The target was the bacterial putative HTH-type transcriptional regulator YtcD.

Target sequence: MTQQERSMFNCPVEATLSLIGGKYKPIILWHLIKEPLHYMELQRLIPGATPKMLSQQLRGLETSGMISREVIPEKPPRTIYSLTEFGTSIIPVLDVMCTWGTDYLNGLNVKTPCQKQERG

Starting nanobody, numbered sequentially along the chain: QVQLQESGGGLVQTGGSLRLSCKASGRSIITYVMAWSRQAPGKQREFVASIRLSGIVTYYSGSVKGRFTVSRDNAKETVYLQMNDLKPEDSAVYYCAAGYPGGGLRSVEDYDYWGRGTQVTVSS

In silico complex, binder last:
Amino acid sequence: MTQQERSMFNCPVEATLSLIGGKYKPIILWHLIKEPLHYMELQRLIPGATPKMLSQQLRGLETSGMISREVIPEKPPRTIYSLTEFGTSIIPVLDVMCTWGTDYLNGLNVKTPCQKQERG
Amino acid sequence: QVQLQESGGGLVQTGGSLRLSCKASGRSIITYVMAWSRQAPGKQREFVASIRLSGIVTYYSGSVKGRFTVSRDNAKETVYLQMNDLKPEDSAVYYCAAGYPGGGLRSVEDYDYWGRGTQVTVSS
């Protein structure tokens, strides 16, 4: 990284957003916490994403080193996505986003289809 | 699959302190909400405390709030329970638990993996 590239970030939050900014990148990472997932499993978990958007977000995460992609030699071939070690390191940030968002939605009396069913 | 091992239990007098540790192996605890529960003789296992993946958000049962502190060190794959101002009713086997993140996670039923437990005995 050049000195000029390092000076492009005026705030550390900008650096974080350069890695996980985008409509679906944090959501993809969140779903990968439990286990590696095939493309169609991610599509099912994120039904609001078009296939084009999902593919673009996945490529961005792969290029930034947050996830890895493995091609399974089946007919037809399947791809599986996993968090890398680098991608795993951001999990605490995703968790704070989740808890903050949950508190926000509870204040609005809103449940989302994406959330696990809560246990009282 | 994560494996959990508790340590640090023992005999302590009322008003005393103990620190429990839970060492994890197999899978990193960074992916889990970590928790402590306890079971006294003749009673059902009860939730004690939990700490979310970030280490920032914690929950406590009413009976231990203000006296116990849960913490985690992801680099050491270890979770701690600092128990202060111990009372005879805190005597139990204490278990470490791990669960995948989601809503709730304040009941023993919410956790997927459990340790073997460590005995804490508080004498009068």

All structures and binding effects described here were computed by a model rather than measured.

## Candidate 1: positions 52 and 104

Mutating R to Y at position 52 in CDR2, together with G to E at position 104 in CDR3, was predicted to be very harmful. R52 had formed a salt bridge with target D95 and rested against target T99, while G104 only grazed target E118. The candidate could not be placed reliably. Losing the salt bridge was a plausible cause, but the mutations were not separated.

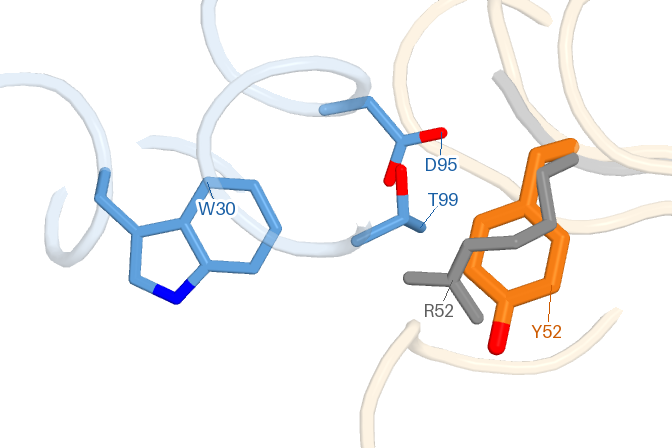
R to Y at position 52, overlaid on the earlier pose, with the old side chain gray, the new one orange and target W30, D95 and T99 blue. Only one of the repeated predictions is pictured each time, with dashes for its possible hydrogen bonds; the text counts only contacts that most of the models share.

## Candidate 2: position 57

V to I at position 57 in CDR2 gave a poorer predicted binder. Valine had touched target T99, and with isoleucine the binding geometry became uncertain, perhaps because the extra carbon lacked room.

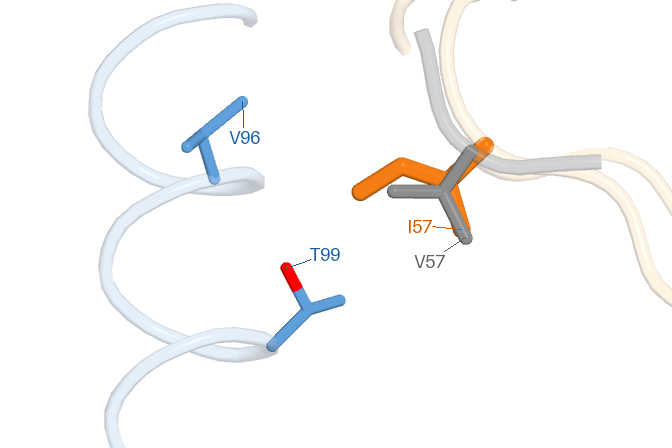
V to I at position 57, with target V96 and T99.

## Candidate 3: position 52

With R to G at position 52, the nanobody was far less likely to bind, by the model. Glycine had no side chain to offer target D95 or T99, and no dependable complex emerged. This suggested that arginine helped anchor CDR2.

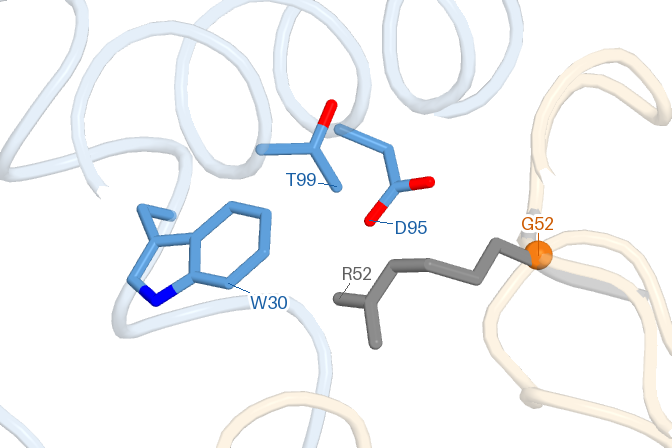
R to G at position 52, overlaid on the earlier pose, with target W30, D95 and T99.

## Candidate 4: position 100

Y to L at position 100 in CDR3 was predicted to be harmless, without benefit. Tyrosine had leaned on target K34, whereas leucine met target I33 and hydrogen-bonded through its backbone to K34. The nanobody shifted, gaining contact with target I91 and P92 but losing its R27 hydrogen bonds and its I30 contact with target T88. These changes apparently balanced, and the starting sequence remained the working design.

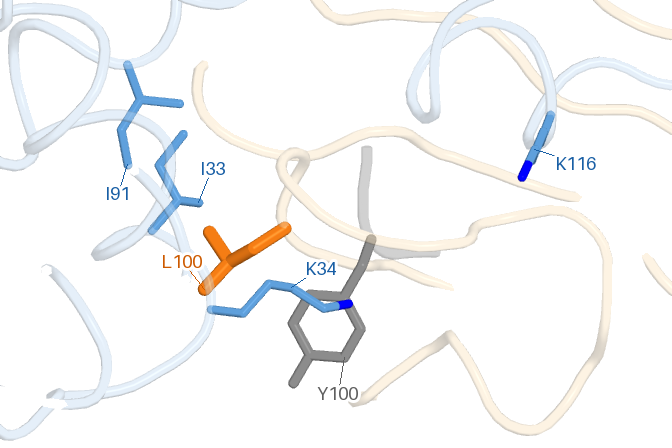
Y to L at position 100, with target I33, K34, I91 and K116.

## Candidate 5: position 53

A better predicted binder came from L to I at position 53 in CDR2. Isoleucine preserved leucine's contacts with target I91 and D95, including the backbone hydrogen bond to D95, and also reached target P92, which binder S54 stopped touching. Branching nearer the backbone may have suited this helix surface. The candidate became the working design.

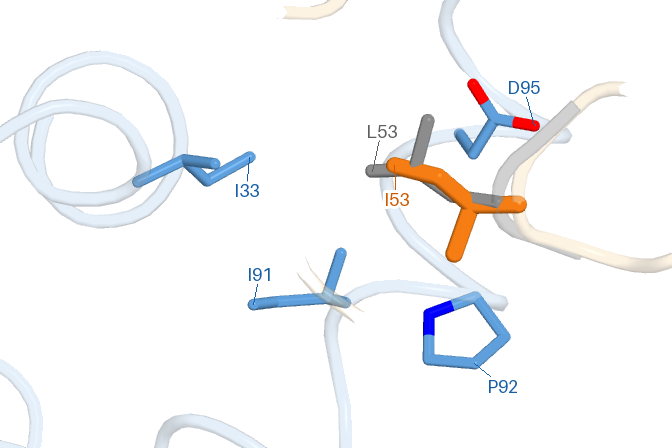
L to I at position 53, with target I33, I91, P92 and D95.

## Candidate 6: position 100

Y to V at position 100 made a much poorer predicted binder. Tyrosine had lain against target K34, and the model found no convincing placement with valine. Since leucine had been tolerated, valine's short, branched shape seemed a likelier problem than the missing ring.

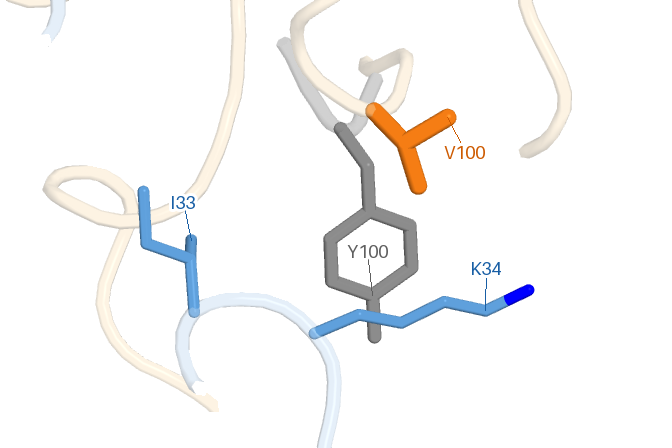
Y to V at position 100, with target I33 and K34.

## Candidate 7: position 30

The model predicted I to W at position 30 in CDR1 to be very harmful. In the working design, I30 sat against target P92. No reliable arrangement was found with tryptophan, possibly because its bulky ring crowded the helix.

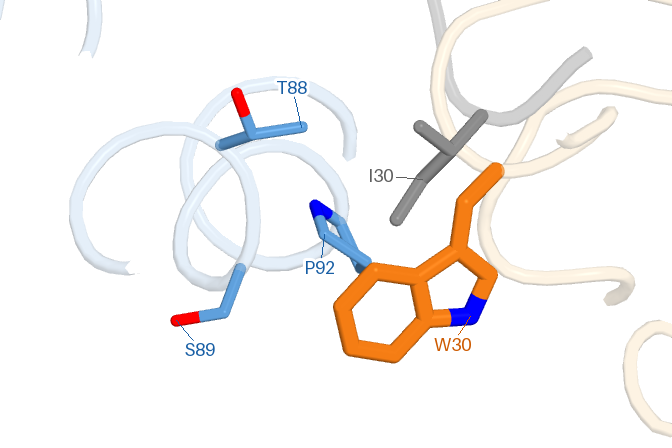
I to W at position 30, with target T88, S89 and P92.

## Candidate 8: position 52

R to K at position 52 left the nanobody less likely to bind, by the model. Lysine retained the packing and salt bridge with target D95 and even added a hydrogen bond to target T99, so the contacts did not explain the decline. Positive charge alone seemed insufficient to replace arginine.

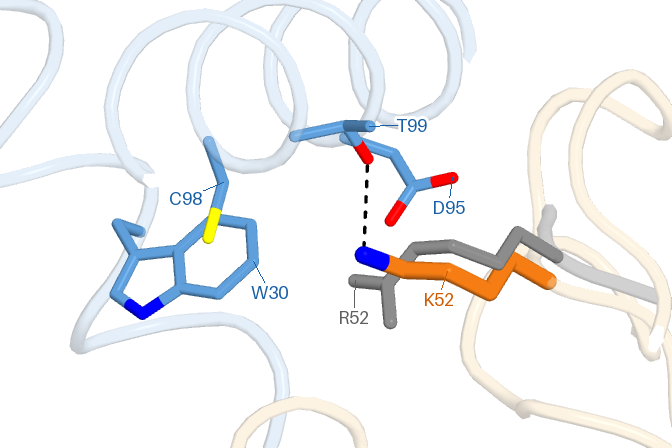
R to K at position 52, with target W30, D95, C98 and T99.

## Candidate 9: positions 31 and 104

Together, T to R at position 31 in CDR1 and G to Y at position 104 were predicted to be helpful. Both old residues had only brushed the target. The long R31 side chain hydrogen-bonded to the backbone of target I33, while Y104 lay against target T102 and hydrogen-bonded to target D103 and N106. The backbones of binder G102 and E109 also gained hydrogen bonds to target K116 and R119, respectively. Neither mutation could be credited alone, and both entered the working design.

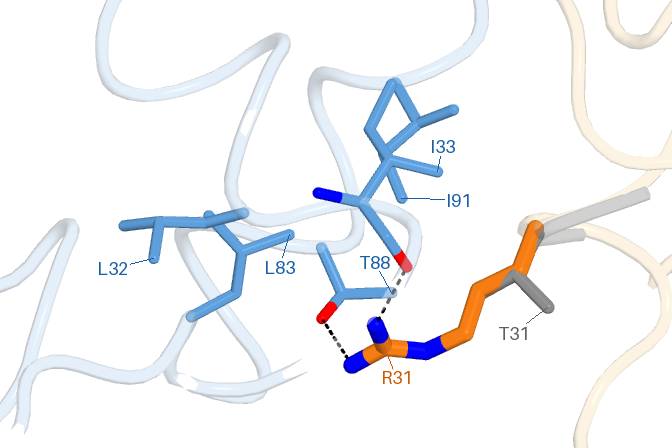
T to R at position 31, with target L32, I33, L83, T88 and I91.

## Candidate 10: position 100

On the updated working design, Y to V at position 100 was predicted to be harmful. Valine touched target K34 as tyrosine had, but binder R52 lost its packing against target D95, and the backbone bonds from binder G102 and E109 disappeared. The shorter side chain may have unsettled the wider interface.

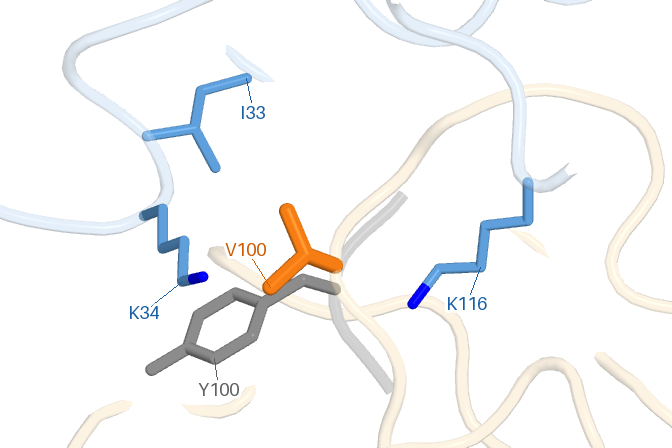
Y to V at position 100, with target I33, K34 and K116.

## Candidate 11: position 100

Y to W at position 100 yielded a comparable predicted binder. The larger ring covered target I33 as well as K34, perhaps offsetting the loss of the backbone bonds from binder G102 and E109. Tyrosine was retained.

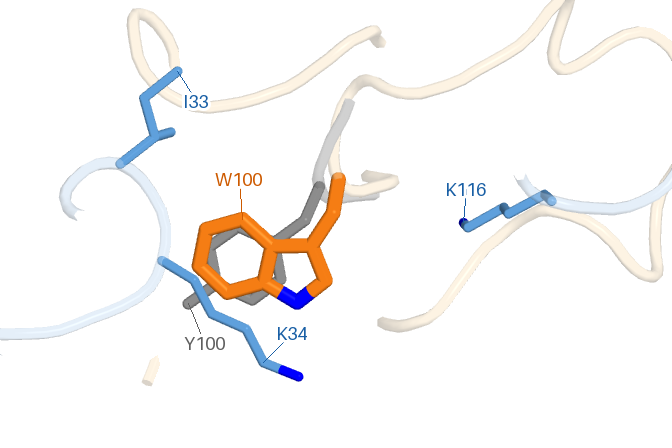
Y to W at position 100, with target I33, K34 and K116.

## Candidate 12: position 104

After Y to S at position 104, the nanobody was about as likely to bind, by the model. Serine gave up tyrosine's contacts with target T102, D103 and N106, and the backbone bonds from binder G102 and E109 vanished, while binder R31 settled against target I33. Y104 stayed in the working design, although its ring appeared dispensable.

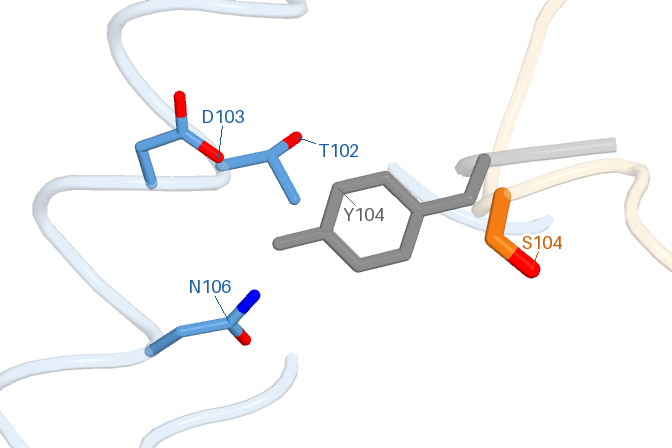
Y to S at position 104, with target T102, D103 and N106.

## Candidate 13: position 105

L to D at position 105 in CDR3 was predicted to be harmless but was not adopted. Leucine had touched target K116, whereas aspartate found no lasting partner. Binder G102 lost its bond to K116, and binder Y104 released target T102 and D103, suggesting that these contacts mattered little.

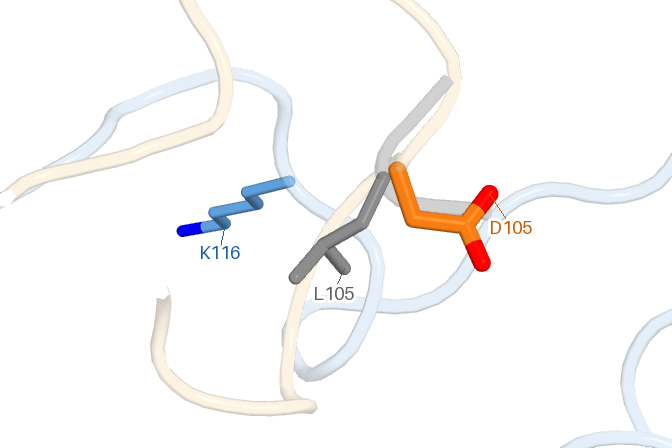
L to D at position 105, with target K116.

## Candidate 14: position 109

Predicted binding was essentially unchanged by E to I at position 109 in CDR3. Packing against target R119 replaced a hydrogen bond to it. That bond had used the binder's backbone, so glutamate's charge was probably unimportant. E109 was kept.

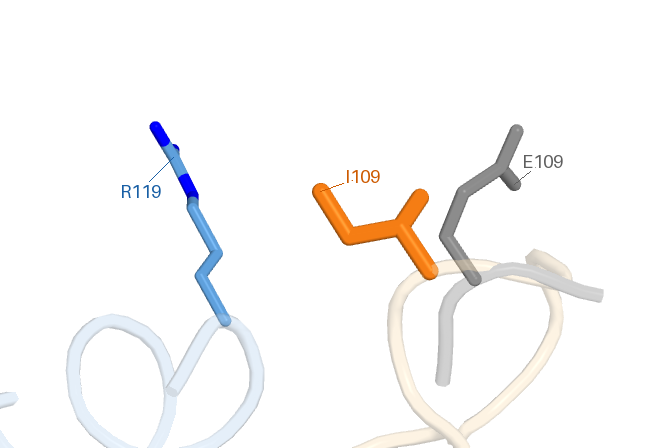
E to I at position 109, with target R119.

## Candidate 15: position 102

G to F at position 102 in CDR3 made the nanobody more likely to bind, by the model. Glycine's backbone bond to target K116 gave way to a ring nestled against target W30 and K34, plausibly burying more nonpolar surface. Binder R52 switched from packing to hydrogen bonding with target T99, which binder V57 now touched. Hydrogen bonds to target D103 and R119 were lost. The mutation joined the working design.

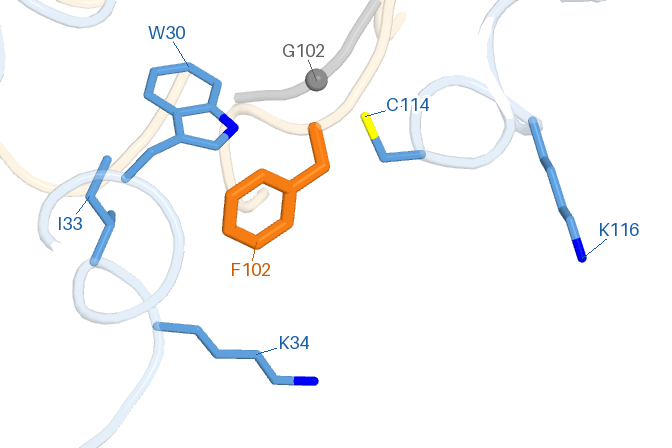
G to F at position 102, with target W30, I33, K34, C114 and K116.

## What the predictions favored

Candidate 15 was the best overall, a far better predicted binder than the start, with a confidently modelled interface. It carried R31, I53, F102 and Y104.

Final sequence: QVQLQESGGGLVQTGGSLRLSCKASGRSIIRYVMAWSRQAPGKQREFVASIRISGIVTYYSGSVKGRFTVSRDNAKETVYLQMNDLKPEDSAVYYCAAGYPFGYLRSVEDYDYWGRGTQVTVSS

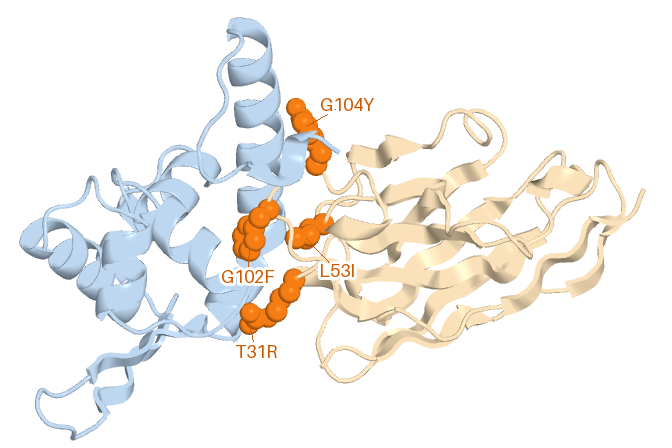
The final complex, with the target pale blue, the binder pale orange and the mutated side chains as orange spheres.

Along the target helix spanning T88 to T99, the predictions favored arginine at binder position 52 opposite target D95, supported by the compact hydrophobic side chains of binder I30, I53 and V57. Around target W30, I33 and K34, they favored nonpolar coverage from binder P101, an aromatic ring at 102, and tyrosine, tryptophan or leucine at 100. Binder R27 and R31 supplied hydrogen bonds to the nearby target backbone, though R31 was introduced only as part of a pair. Binder positions 104, 105 and 109 tolerated quite different chemistry.

The predictions argued against replacing binder R52, even with lysine, against tryptophan at 30 or isoleucine at 57, and against shortening position 100 to valine.